# Tuning a nanobody against a hinge domain protein

The target is the ubiquinol-cytochrome C reductase hinge domain-containing protein from Obtectomera.

Target sequence: MSADMYSSSATDQLTKERGICMEKNCDVRRVFMTLKECQNRIKSKTYTAETCHQETVDLIEAIDHCVGDKAFIKFA

Starting nanobody, numbered sequentially along the chain: EVQVVESGGGLVQPGGSLRLSCAASGFSVSFSSLLVAWYRQAPGNQHERVAIIPDESYTKYRDSVKGRFTISRDNAKNTGYLQMNSLKSEDTAVYYCATYLLRKGDPARLFEYWGQGTQVTVSS

Structure prediction before any mutation:
Amino acid sequence: MSADMYSSSATDQLTKERGICMEKNCDVRRVFMTLKECQNRIKSKTYTAETCHQETVDLIEAIDHCVGDKAFIKFA
Amino acid sequence: EVQVVESGGGLVQPGGSLRLSCAASGFSVSFSSLLVAWYRQAPGNQHERVAIIPDESYTKYRDSVKGRFTISRDNAKNTGYLQMNSLKSEDTAVYYCATYLLRKGDPARLFEYWGQGTQVTVSS
């Protein structure tokens, strides 16, 4: 088992729903494009201390929000 | 196989402290390539992210835990940590460690690995 979206110990509805949000939710996809823009900006510079940490965290937050209503079943 | 395992939960009085650990194993990439986050869920509530550490130099916290909780990581030990101080009854929840790997590509993929949780109870 290499690095993937699922763990054999954590395979469940939550993991599936987060994957669906990443691939299909319009808000998640929009935030993902912002992350890609940040990554492209950093690559176009000779030197920068700028990172894309905020954009990555924003993506994770968008996924959390998208899954929120659907994920409560796992945690209930 | 990939495993993420939390430990360090327990029963503690208000004002007390606990340190949670998140041990990661079985990954084909270096632990330093993973983002680490702590989530919690109390009964009847949605899960919420408490803190996230994309690398050793950047952290972000939920406002309700700022100043009381500290997320950290030891990449050599493949372990993330959540130091919880000044605990309150509202901090009572199951705490989950999540690790994230962002693979670049077309389309890019965000891989997530979750533990099964550790109970933290702050008695009033």
């Amino acid at each position: 088992m290499s690095a993937d979206m699922y763990s054999s110990s954590a395979t469940d509805q939550l993991t599936k729903e987060r994957g669906i949000c990443m691939e299909k939710n319009c808000d998640v996809r929009r935030v993902f494009m912002t992350l890609k823009e940040c990554q492209n900006r950093i690559k176009s510079k000779t030197y920068t201390a700028e990172t894309c940490h905020q954009e990555t965290v924003d993506l994770i937050e968008a996924i959390d929000h998208c899954v929120g209503d659907k994920a409560f079943i796992k945690f209930a | 196989e990939v495993q993420v395992v939390e430990s360090g939960g327990g029963l503690v009085q208000p004002g007390g402290s606990l340190r949670l650990s998140c041990a990661a194993s079985g990954f084909s990439v270096s632990f330093s390539s993973l983002l680490v986050a702590w989530y919690r869920q109390a009964p009847g509530n949605q899960h919420e992210r408490v803190a996230i550490i994309p690398d050793e130099s950047y952290t972000k916290y939920r406002d309700s835990v700022k100043g009381r909780f500290t997320i950290s990581r030891d990449n050599a030990k493949n372990t993330g940590y959540l130091q919880m101080n000044s605990l309150k009854s509202e901090d009572t929840a199951v705490y989950y460690c999540a690790t994230y790997l962002l693979r670049k590509g077309d389309p890019a993929r965000l891989f997530e690995y979750w533990g099964q949780g550790t109970q933290v109870t702050v008695s009033s």

All structures and binding outcomes here are computed predictions, not measurements.

## 1. What do Leu35→Ile and Tyr113→Arg do for the binder?

The calculation sees no real difference, so the starting design remains the running best. Binder residue 35 trades target Thr56 for Ile60, and Arg113 rests against target Met5, whereas the tyrosine only grazed that end of the chain. The pose shifts, exchanging contacts without a net gain.

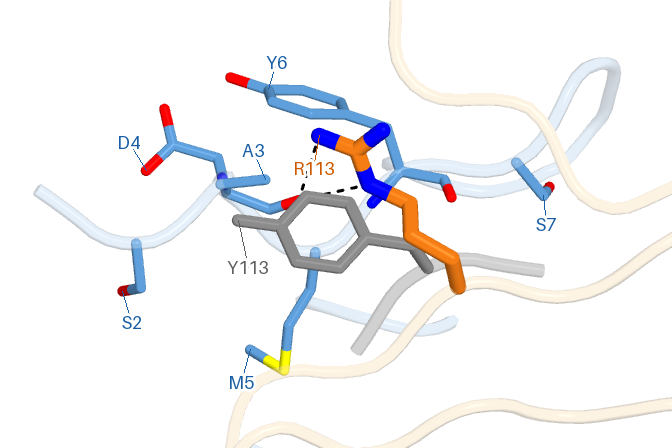
Tyr113→Arg near target Ser2 to Ser7, with the old side chain gray, the new one orange and target residues blue. Throughout, dashed lines are the polar contacts of just the one model drawn; a bond that most other predictions lack is treated as absent in the text.

## 2. Do Leu101→Gln and Leu110→Met matter?

This mutant comes out level and is set aside. Binder position 101 has no lasting target contact with either side chain, while position 110 trades one hydrophobic partner, target Met22, for another, Ile60.

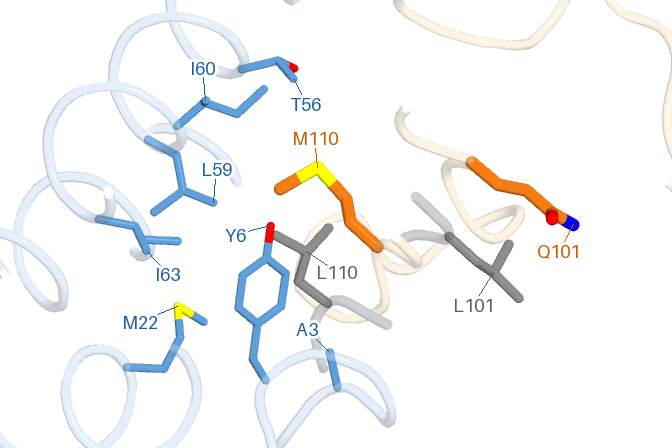
Leu110→Met and Leu101→Gln, with target residues including Met22, Thr56 and Ile60.

## 3. What about Ser28→Thr, Ala108→Val and Glu112→Ser?

Again the calculation is indifferent, and nothing is kept. Binder residue 28 makes no steady contact, and Val108 only brushes target Phe32, where alanine sat snugly. Ser112 replaces a salt bridge to target Arg18 with a hydrogen bond, suggesting that this charge is dispensable.

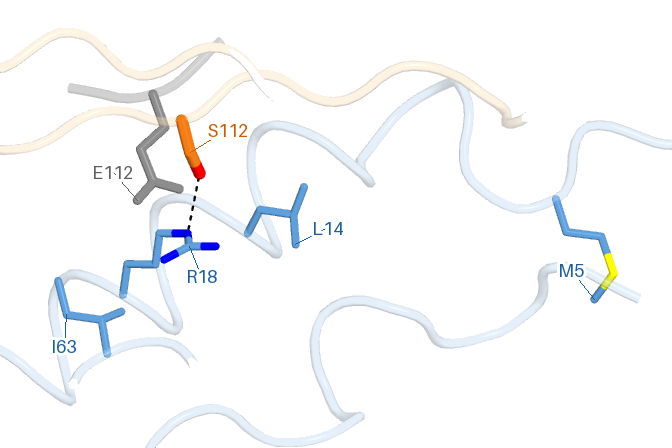
Glu112→Ser beside target Met5, Leu14, Arg18 and Ile63.

## 4. How do Lys60→Asn and Leu101→Tyr fare?

They roughly tie with the running best, which stays. Asn60 gives up lysine's salt bridge to target Glu61, and Tyr101 finds no steady partner. The shifted pose brings binder His47 and Trp114 against target Phe72, which may compensate.

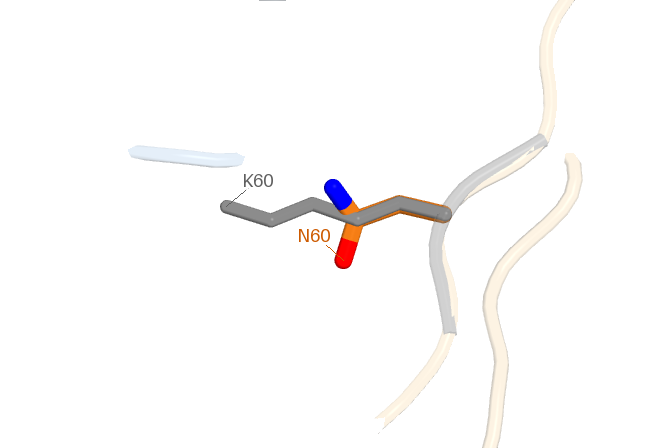
Lys60→Asn, with the old binder overlaid on the new pose and no target residue near enough to draw.

## 5. What happens with Tyr100→Glu and Glu112→Asp?

The pair is disfavored by the calculation and dropped. Binder Tyr100 had hydrogen-bonded to target Arg18 and covered Ile60, while Glu112 paired with that same arginine. The mutant has no reliable pose, so lost ring packing and a shorter acid are only possible explanations.

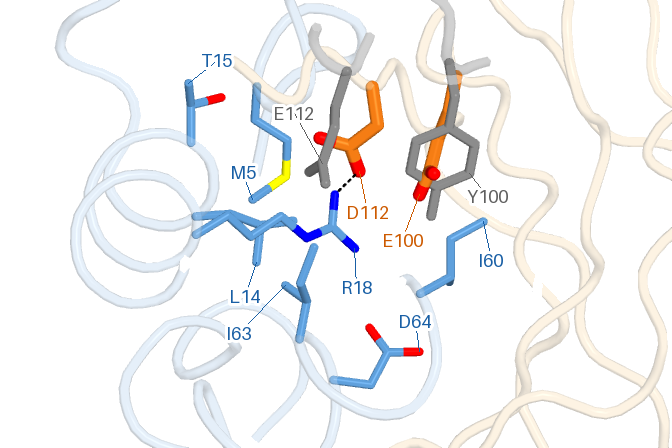
Tyr100→Glu and Glu112→Asp, with target residues including Arg18, Ile60 and Asp64.

## 6. Where do Tyr58→Leu and Lys60→Arg lead?

The calculation favors this mutant, making it the running best. Leu58 loses a hydrogen bond to target Gln54 but lies against both it and His53. Where lysine reached only target Glu61, Arg60 bridges Asp58 and Glu61 and leans on Val57. Its broad guanidinium group plausibly suits these neighboring acids, though the swaps arrive together and the whole pose shifts.

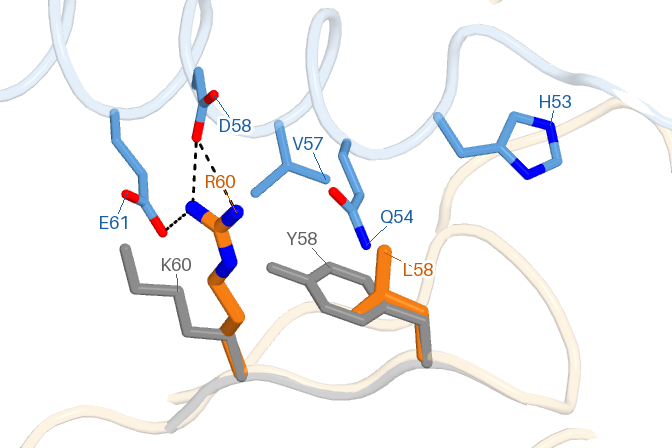
Lys60→Arg and Tyr58→Leu by target His53, Gln54, Val57, Asp58 and Glu61, with the old binder overlaid on the new pose.

## 7. What comes of Leu110→Val and Glu112→Ile?

This mutant is strongly disfavored and discarded. In the running best, Leu110 and Glu112 make backbone hydrogen bonds to target Met5 and Ala3, and the leucine also contacts target Thr56 and Ile60. Two β-branched side chains may fit that arrangement poorly, but there is no trustworthy pose to check.

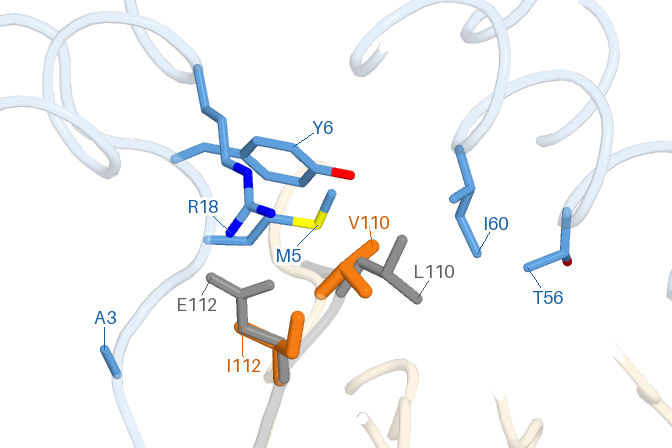
Leu110→Val and Glu112→Ile among target residues including Ala3, Met5, Arg18 and Ile60.

## 8. How about Pro107→Glu, Phe111→Lys and Glu112→Ser?

Favored by the calculation, all three carry forward. Binder Phe111 lay against the acidic target Asp4, and Lys111 now offers it a salt bridge, a likely contributor. Ser112 loses the bridge to target Arg18 but keeps the backbone bond to Ala3. Glu107 only skims target Gln39, as proline did Phe32.

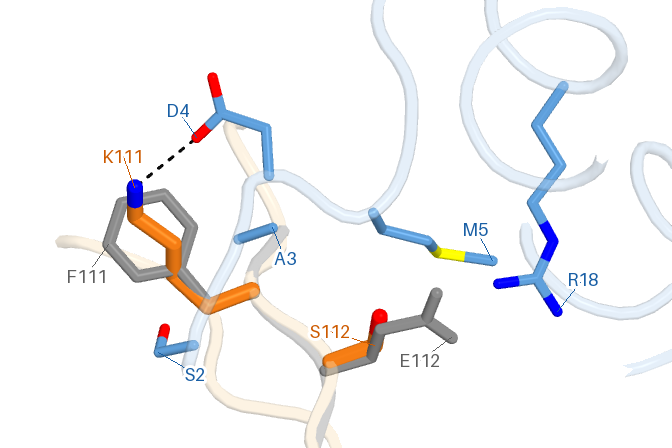
Phe111→Lys and Glu112→Ser beside target Ser2 to Met5 and Arg18.

## 9. What do Ile52→Phe and Asp106→Trp bring?

The calculation disfavors them heavily, so neither stays. Phe52 meets the same target residues as isoleucine, Val57 and Ile60. Trp106 forfeits a salt bridge to target Lys43 and hardly engages the surface. Either that exposed ring or crowding at binder position 52 could be responsible.

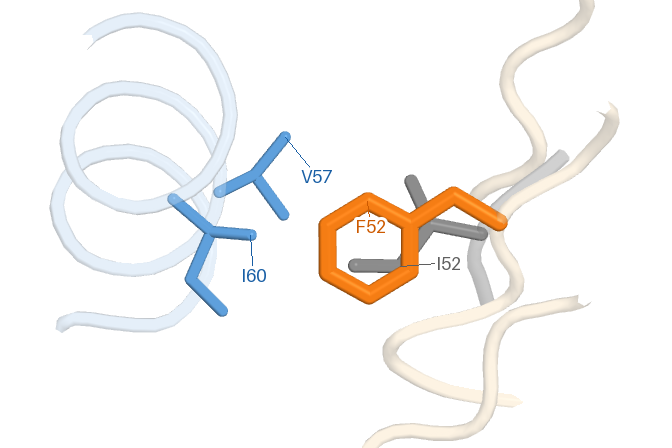
Ile52→Phe against target Val57 and Ile60.

## 10. Do Pro54→Ala and Leu102→Gln change the picture?

The pair is favored and joins the running best. Ala54 keeps target His53 but releases Val57. Binder residue 102 leaves target Leu35 and Gln39 to hydrogen-bond with Thr56, which a leucine side chain cannot do. Framework residues Tyr39, Gln41 and His47 also close on target Phe75, so the benefit may be distributed.

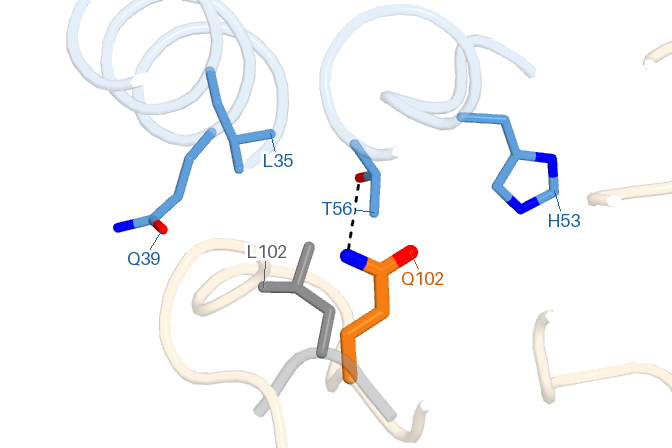
Leu102→Gln among target Leu35, Gln39, His53 and Thr56.

## 11. What follows from Ser28→Thr and Ser112→Glu?

By a wide margin, the calculation disfavors this mutant, and both serines stay. Thr28 has no steady partner, while Glu112 keeps the backbone bond and adds salt bridges to target Arg18 and Lys74. Those contacts do not explain the result. The cost may lie elsewhere, as binder Tyr39 and Gln41 lose hydrogen bonds to target Arg18 and Ile73.

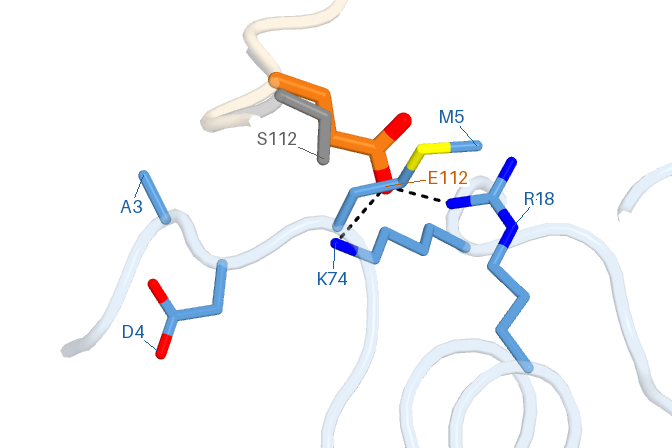
Ser112→Glu with target Ala3, Asp4, Met5, Arg18 and Lys74.

## 12. How do Ile52→Thr, Lys111→Arg and Tyr113→Phe compare?

They are sharply disfavored and left behind. Thr52 holds target Val57 but loses Ile60, and Phe113 moves from target Ala3 to Ser2. Arg111 keeps the positive charge yet loses the salt bridge to target Asp4, hinting that geometry matters along with charge.

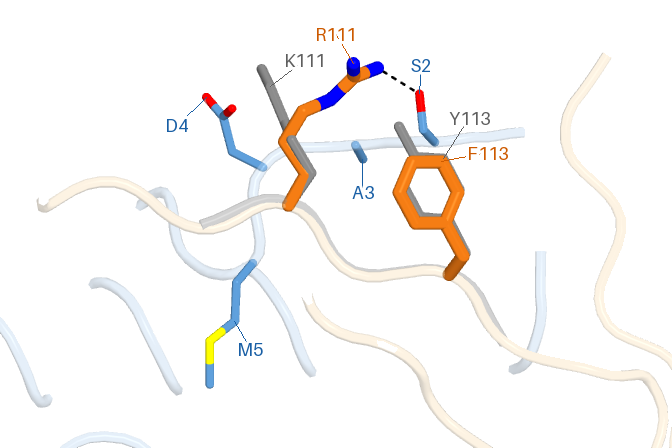
Lys111→Arg and Tyr113→Phe beside target Ser2 to Met5.

## 13. What is the effect of Asp55→Tyr and Leu110→Phe?

The calculation disfavors the pair, leaving the running best unchanged. Tyr55 replaces a hydrogen bond to target His53 with packing, while Phe110 keeps its backbone bond and adds target Ile60. Binder Leu35, Ile52 and Ala54 each lose a contact, so the larger rings may displace their neighbors.

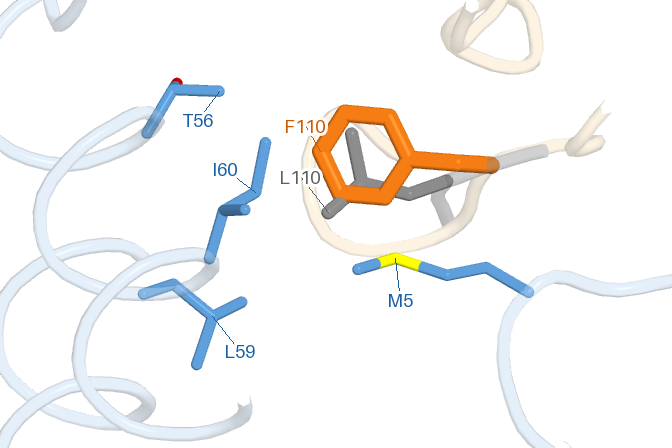
Leu110→Phe among target Met5, Thr56, Leu59 and Ile60.

## 14. And Arg60→Gln with Gln102→Leu?

This combination is disfavored and not kept. Gln60 still touches target Val57 but has no charge for Asp58 and Glu61. Leu102 returns to target Leu35 and Gln39, giving up the hydrogen bond to Thr56. Either polar loss could account for the decline.

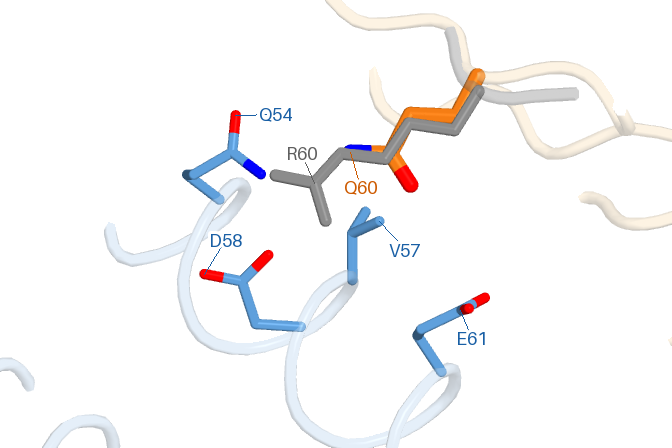
Arg60→Gln beside target Gln54, Val57, Asp58 and Glu61.

## 15. What do Leu58→Phe and Gly105→Arg offer?

Disfavored by the calculation, they go no further. Phe58 has the same target partners as leucine, and Arg105 bonds to target Gln39 through its own backbone. Meanwhile binder Tyr39, Lys104 and Leu110 each lose a contact, perhaps as the interface adjusts to the added bulk.

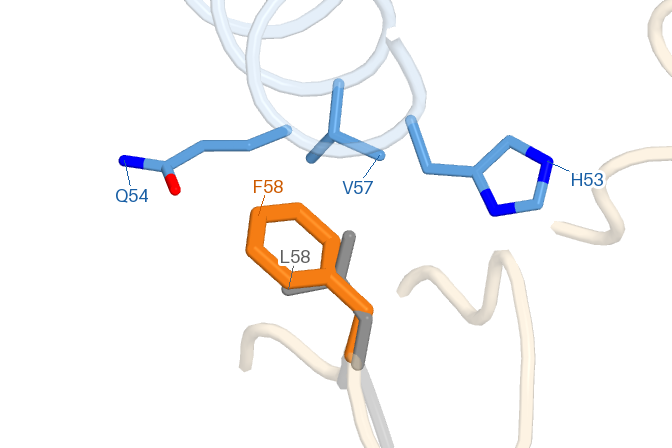
Leu58→Phe against target His53, Gln54 and Val57.

## 16. How do Glu107→Pro and Lys111→Phe play out?

The calculation disfavors this return to the starting residues, and it is dropped. Pro107, which has no backbone NH, loses the hydrogen bond to target Gln39 and the contact with Cys52. Phe111 keeps target Ala3 but cannot form a salt bridge with Asp4. Both swaps may contribute.

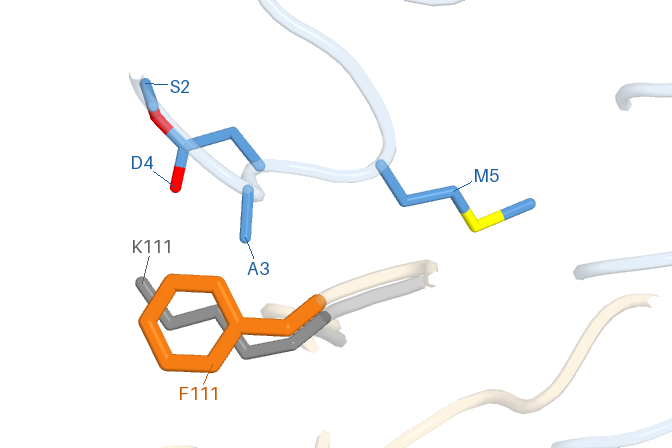
Lys111→Phe beside target Ser2 to Met5.

## 17. What results from Arg60→Met and Lys111→Tyr?

The mutant is strongly disfavored, and the running best stands. Packing against target Val57 and Ala3 survives, but the salt bridges to Asp58, Glu61 and Asp4 vanish. Packing alone appears to be a poor substitute for charge across these two sites.

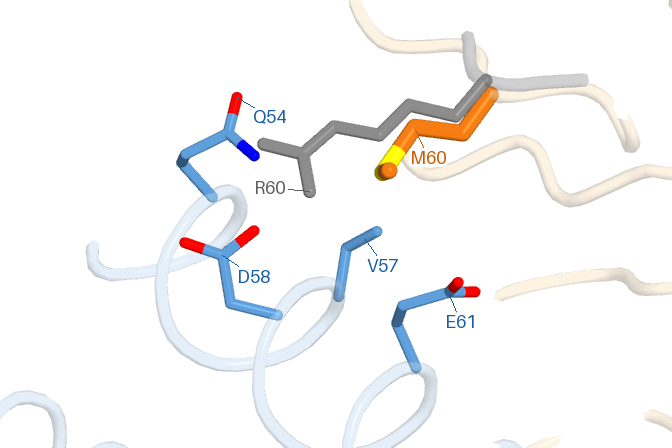
Arg60→Met beside target Gln54, Val57, Asp58 and Glu61.

## What does this target want from a binder?

The overall best is mutant 10, which the calculation favors far above the start. It carries Pro54→Ala, Tyr58→Leu, Lys60→Arg, Leu102→Gln, Pro107→Glu, Phe111→Lys and Glu112→Ser.

Final sequence: EVQVVESGGGLVQPGGSLRLSCAASGFSVSFSSLLVAWYRQAPGNQHERVAIIADESLTRYRDSVKGRFTISRDNAKNTGYLQMNSLKSEDTAVYYCATYLQRKGDEARLKSYWGQGTQVTVSS

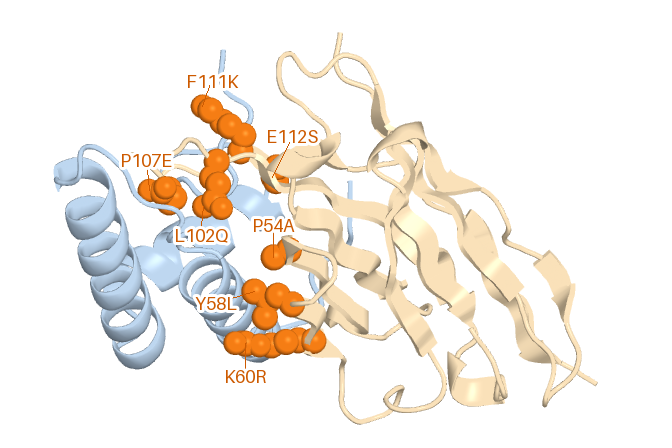
The final complex, with the target pale blue, the binder pale orange and side chains that differ from the start as orange spheres.

No swap is tested alone, so single-position preferences are inferences. The predictions favor positive side chains facing the target's acids: binder Arg60 for Asp58 and Glu61, and Lys111 for Asp4. Along the target helix from His53 to Ile60, they favor modest aliphatic residues at binder positions 52, 54 and 58, with hydrogen bonds from Asp55 and Gln102.

In CDR3, the favored design pairs the backbones of Leu110 and a small Ser112 with the target's N-terminal segment, and bonds the Glu107 backbone to target Gln39. Binder Tyr100 spans target Met5, Arg18 and Ile60. The framework contributes too: Arg49 pairs with target Glu61 and Asp64, while binder Tyr39, Gln41, His47, Tyr96 and Trp114 surround target Phe75.

In this design, the predictions argue against combinations that remove the charges at binder positions 60 and 111, put aromatic rings at 52, 55, 58, 106 or 110, or restore glutamate at 112. Even a new salt bridge has to be weighed against the contacts lost elsewhere.